# Fitting a Minibinder to Glutamyl-tRNA Amidotransferase

Our target is a glutamyl-tRNA amidotransferase from Candidatus Spechtbacteria, or possibly one domain of it. The site is a mostly helical surface, with a few hydrophobic side chains scattered among many charged and polar ones.

Here is the target: MSLKQNIQSDLNDAVKSKNEIVSLVLRSLISEVVNKTIELGKKDEGLNEQEIQQIVLKEIKKRQDAIEQYKKGGREDLVENEEKEIQVLKKYAPQMIDEVKLGALVDGIINELGAKSVQDMGRVMGAIMQKAGNTADGNLVNKLVREKLTSEDH

And here is our 82-residue starting binder: SEEEERIEILREEIAQLIKILKEMFEVAKELEELEKEKREAEEAGGDEGEIERLEEEIAVDKFHYAHLQRRKADIIDAIANL

The binder's first helix lies against target V15, E20 and R27, while its second runs from target S28 across to Y70 and R75. Each design mutates the current lead, the best binder so far. All the structures and binding changes we discuss come from computation, not experiment.

## Design 1: E12->D

We begin on the binder's first helix by shortening E12, which has no stable partner on the target. Computed binding stays about level. The aspartate rests on target V15 and forms a salt bridge with R27, while binder Q16 shifts its hydrogen bond to the backbone of target E20. New contacts, then, need not bring a gain.

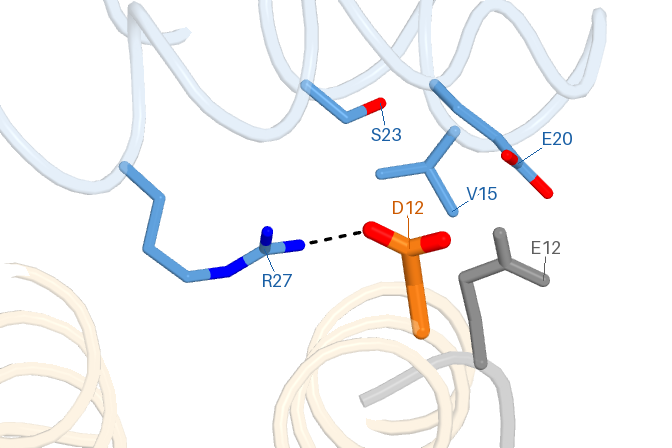
E12->D beside target V15, E20, S23 and R27, with the old side chain gray, the new one orange and target residues blue. The close-ups each come from a single predicted structure, whose polar contacts are dashed; the discussion ignores those that don't recur across predictions.

## Design 2: I9->F, E12->F, F63->Y

Now we try aromatics at I9, which touches target V15, at the unengaged E12, and at F63, which lies against target A66, Q69 and Y70. The set is predicted to be harmless. F12 spreads over target V15, K18, E20 and S23, and F9 keeps V15, but Y63 loses Q69. Gains and losses may cancel.

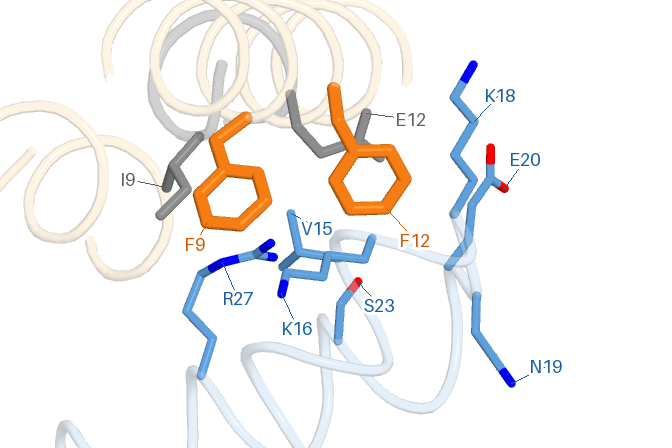
E12->F and I9->F near target V15, K18, E20 and S23.

## Design 3: H67->L

On the second helix, H67 hydrogen-bonds to target E82. With leucine there, computed binding hardly moves. L67 only grazes target A66, Y70 and E82, so the histidine's bond seems to be worth little.

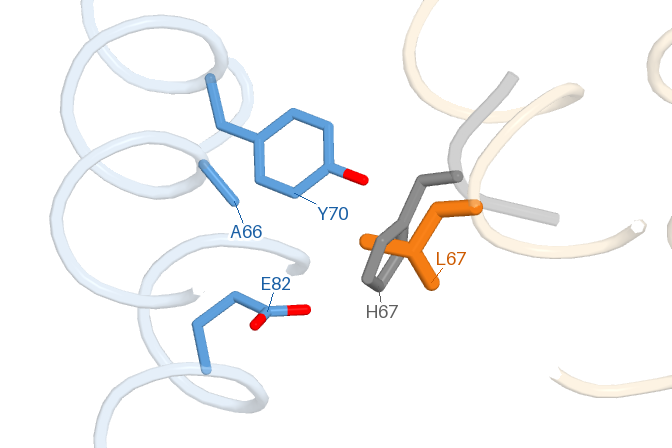
H67->L with target A66, Y70 and E82.

## Design 4: E56->M

Binder E56, which just brushes target K72, becomes methionine. The mutation is expected neither to help nor to hurt. Methionine does settle against K72, but perhaps buries too little surface to matter.

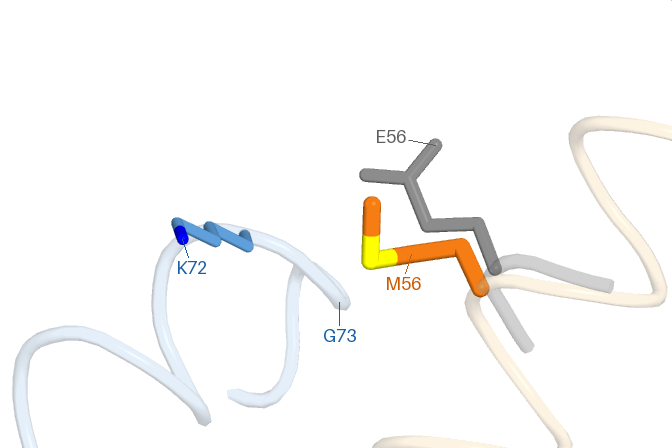
E56->M beside target K72 and G73.

## Design 5: K19->N, E56->D, D77->H

Binder K19 forms a salt bridge with target E20, while E56 and D77 skim target K72 and S31, respectively. Changing all three gives a poorer predicted binder. N19 scarcely reaches E20, D56 loses touch, and H77 only grazes target V34. Binder Q16 also loses its hydrogen bond to E20. A looser hold on that glutamate is a plausible cause, though no mutation is isolated.

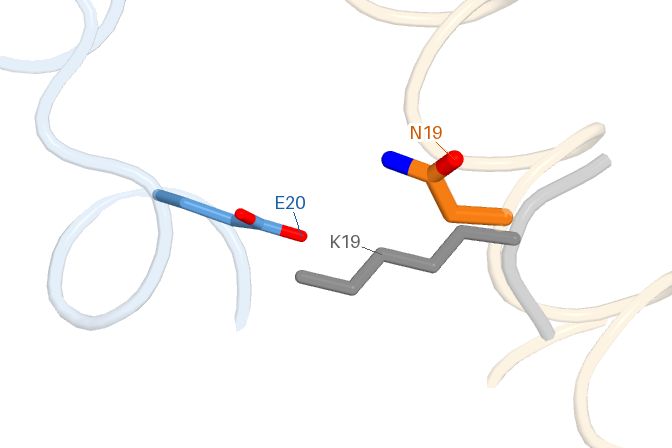
K19->N facing target E20.

## Design 6: H67->R

We return to H67 and its hydrogen bond with target E82, this time with arginine. Computed binding goes up, and this becomes the current lead. R67 lies against target A66 and forms a salt bridge with E82, despite the target's positive R63 nearby. Arginine probably supplies a combination of reach and charge that histidine and leucine lack.

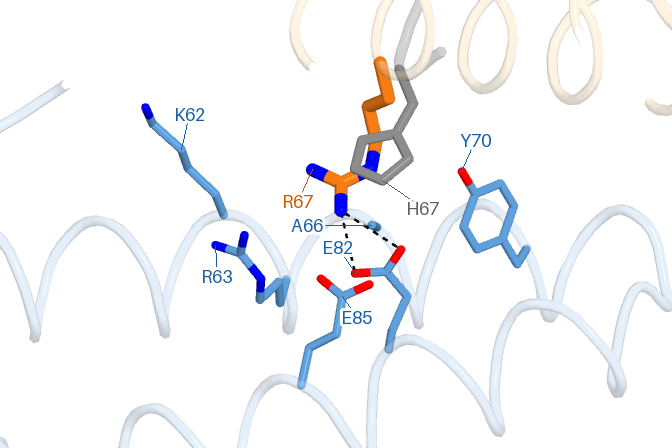
H67->R among target R63, A66, Y70, E82 and E85.

## Design 7: R71->A, D74->E, I75->E

In the current lead, R71 touches target L24 and pairs with E82 and E85. Binder D74 meets target S28 and S31, and I75 leans on target R27. Replacing them is expected to hurt. Although E75 gains a salt bridge with R27, alanine gives up the arginine's bridges, and E74 sits near the target's negative E32. Lost attraction and added repulsion could both contribute.

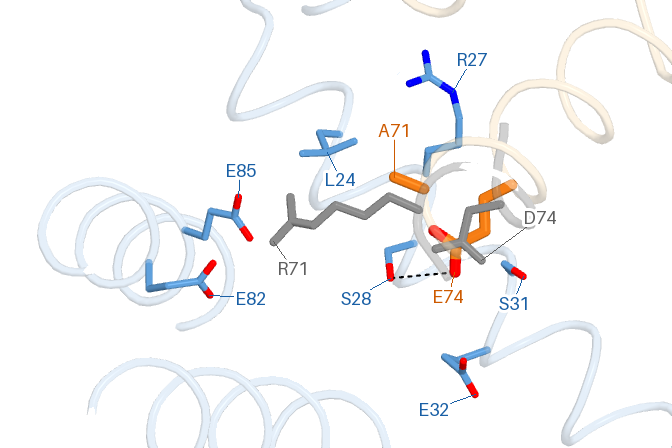
D74->E and R71->A with target L24, S28, S31, E32, E82 and E85.

## Design 8: E12->L, V60->I, R67->S

Here we change E12, now touching target V15; V60, resting on target Y70 and G73; and R67, paired with target E82. Computed binding drops sharply. L12 and I60 both add packing, but S67 loses the salt bridge, and binder H64 loses its hydrogen bond to Y70. Given design 6, removing the arginine is our main suspect.

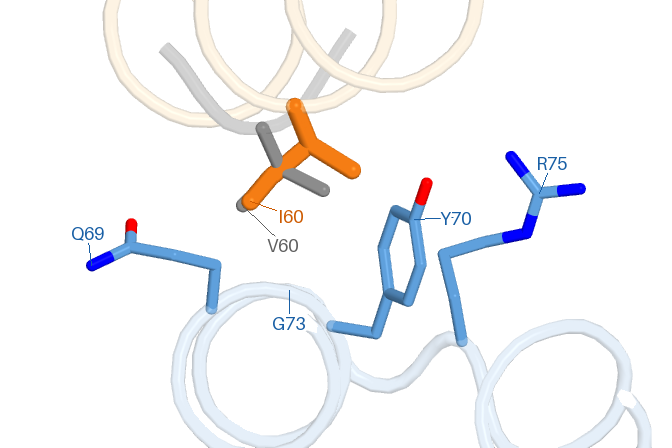
V60->I against target Q69, Y70, G73 and R75.

## Design 9: E12->D, E56->Q, V60->T

Binder E12 touches target V15, E56 brushes target K72, and V60 sits on target Y70 and G73. With all three mutated, the design is superior by the score and becomes the current lead, carrying R67 along.

D12 keeps V15 and bonds to target S23 and R27, Q56 rests on K72, and T60 keeps valine's partners. Binder Q16 rearranges to engage the target's E20 backbone, S23 and L24. This polar network may explain the gain, but E12->D alone is neutral in the starting binder, so the credit belongs to the combination.

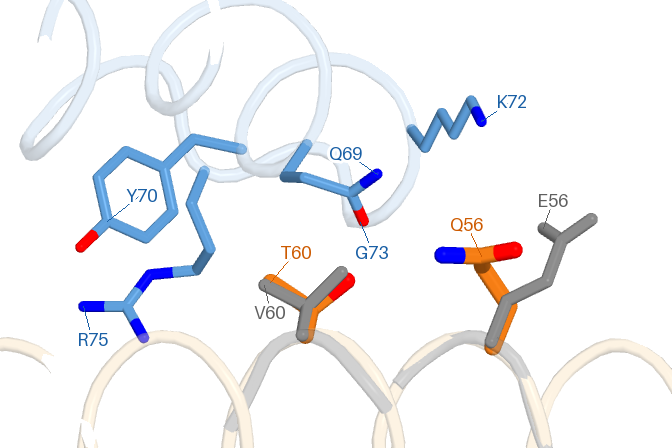
V60->T and E56->Q near target Y70, K72 and G73.

## Design 10: L34->A, H64->R, D77->L

Of these binder residues, only H64 engages the target, hydrogen-bonding to Y70 and nestling against Y70 and L78. The trio is predicted to be very harmful. R64 keeps the packing but brings positive charge close to target R75, a likely penalty. The first helix also loses bonds to target K16, E20 and S23, and A34 might weaken the binder's own fold.

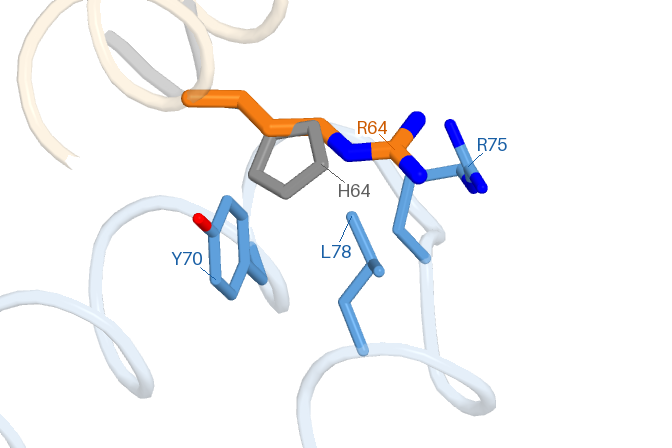
H64->R with target Y70, R75 and L78.

## Design 11: R11->E, I76->L, D77->L

None of these three binder residues holds a lasting contact with the target. After mutation, computed binding is essentially unchanged, even though L77 now meets target S31 and V34. That makes D77->L an unlikely culprit in design 10.

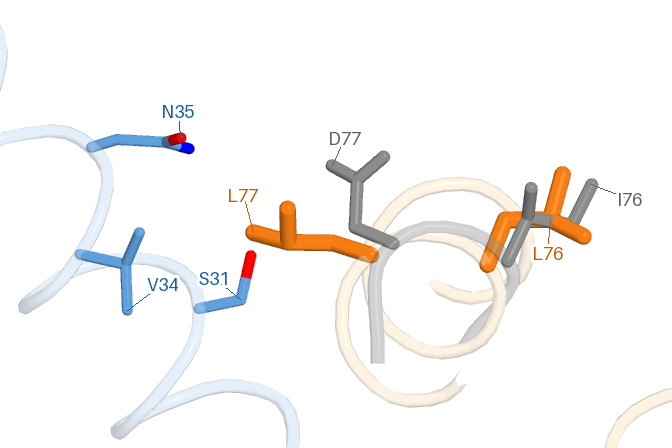
D77->L and I76->L with target S31, V34 and N35.

## Design 12: E13->L, D61->A, H64->Y

Binder E13 and D61 form salt bridges with target R27 and R75, respectively, and H64 hydrogen-bonds to target Y70. Swapping all three is predicted to be harmless. Those polar bonds disappear, but L13 still leans on R27, and Y64 on Y70 and L78. Packing may be what counts at positions 13 and 64.

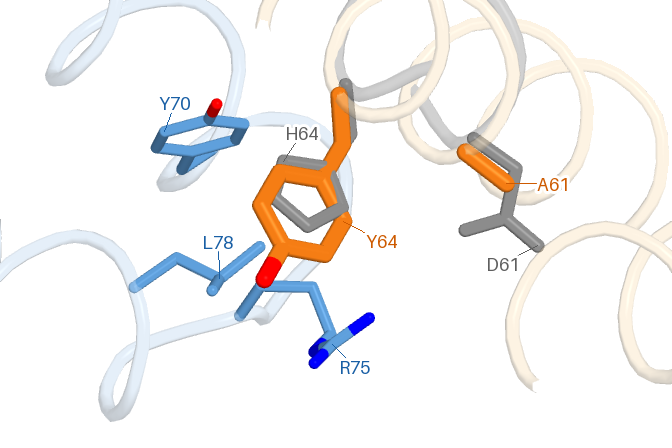
H64->Y and D61->A beside target Y70, R75 and L78.

## Design 13: Q16->L

Binder Q16 hydrogen-bonds to the target's E20 backbone, S23 and R27, and touches L24. With leucine in its place, computed binding goes down. L16 fits against E20 and L24, but its side chain cannot hydrogen-bond, and binder D12 loses its bridge to R27. This single mutation suggests that glutamine's amide, both donor and acceptor, organizes the neighborhood.

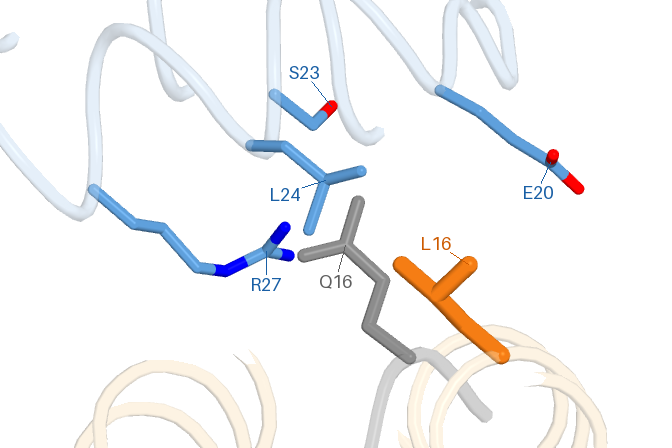
Q16->L among target E20, S23, L24 and R27.

## Design 14: N81->M

Near the binder's end, N81 has no regular target partner. Methionine here is neither superior nor inferior by the score. It reaches target V34, but as with L77, hydrophobic contact at this edge apparently adds little.

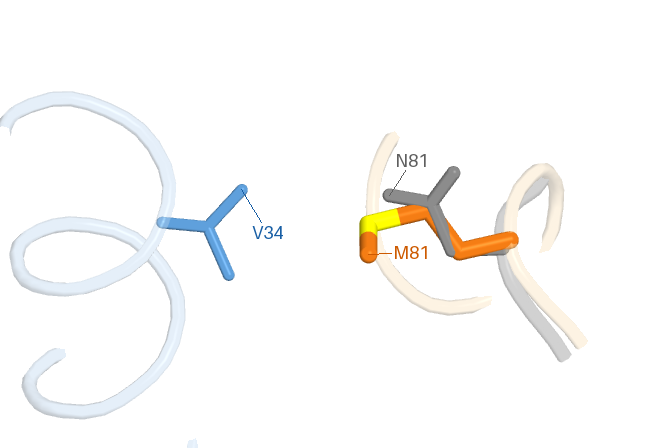
N81->M next to target V34.

## Design 15: Q16->R, Q56->R, F63->I

We now alter Q16 in its polar network, Q56 on target K72, and F63 on target A66, Q69 and Y70. The result is a far poorer predicted binder. R16 trades its hydrogen bonds for a place near the target's positive R27, R56 hardly reaches K72, and I63 loses A66. Design 13 points toward position 16, though all three could contribute.

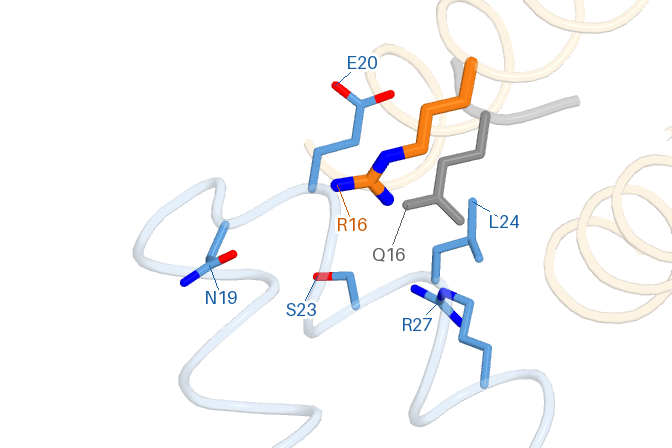
Q16->R with target E20, S23, L24 and R27.

## Design 16: E13->L

Binder E13 both rests on target R27 and pairs with its charge. With leucine as the only mutation, computed binding holds steady. L13 keeps the packing without the salt bridge, supporting our reading of design 12.

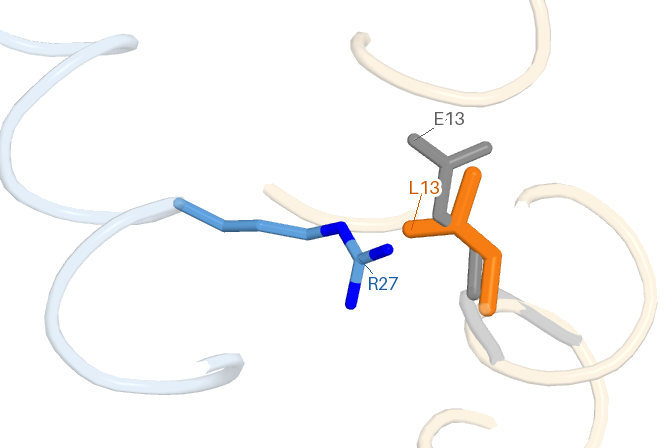
E13->L against target R27.

## Design 17: Q16->Y, H64->M, R67->K

Here we replace Q16, bonded to target E20, S23 and R27; H64, on target Y70 and L78; and R67, on target A66 and E82. This design is markedly inferior by the score. Y16 loses the hydrogen bonds, M64 loses Y70, and K67 leaves A66, although it pairs with target E82 and E85. We cannot apportion the blame, but keeping a positive charge at 67 does not rescue the set.

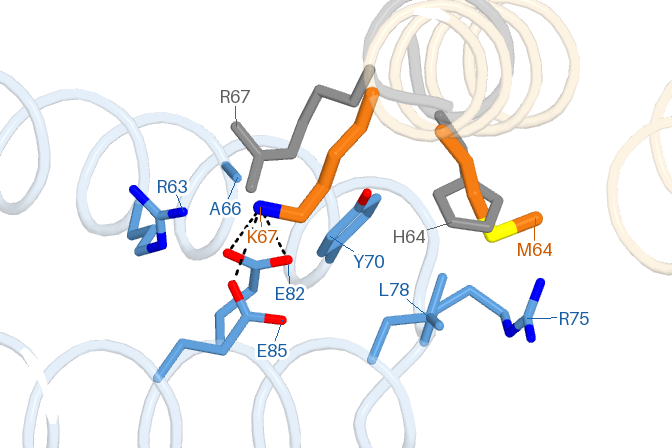
R67->K and H64->M with target A66, Y70, L78, E82 and E85.

## The final design: E12->D, E56->Q, V60->T, H67->R

Our overall best is design 9, a far better predicted binder than the start, with a confidently modelled interface.

Here is its sequence: SEEEERIEILRDEIAQLIKILKEMFEVAKELEELEKEKREAEEAGGDEGEIERLEQEIATDKFHYARLQRRKADIIDAIANL

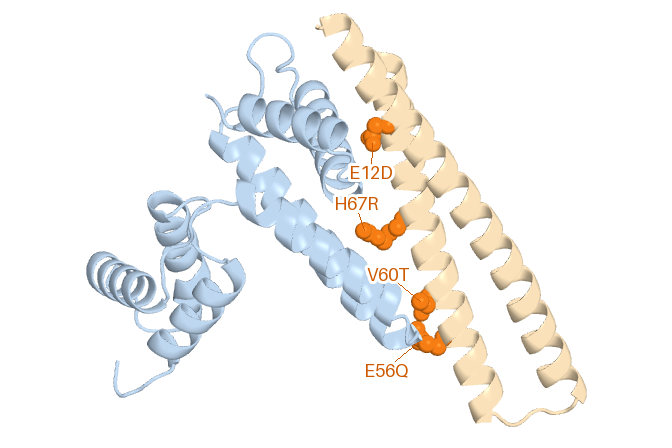
The final complex, with the target pale blue, the binder pale orange and the side chains from E12->D, E56->Q, V60->T and H67->R as orange spheres.

## What this target wants

So what do the predictions favor? The clearest evidence, from single mutations, is for glutamine at binder position 16, bonding to the target's E20 backbone, S23 and R27, and arginine at 67, reaching past target A66 to E82. They also favor the polar D12, Q56 and T60 as a group.

With less certainty, they favor keeping binder K19 and R71 positive opposite the target's glutamates, and keeping aromatic rings at 63 and 64 against target Y70. Binder position 13 accepts glutamate or leucine, while extra hydrophobic contact at 77 or 81 brings no predicted gain.

What should we avoid? The predictions disfavor giving up the hydrogen bonds at 16 and, judging from combined mutations, shortening the arginines at 67 and 71 or placing positive charge beside target R27 or R75.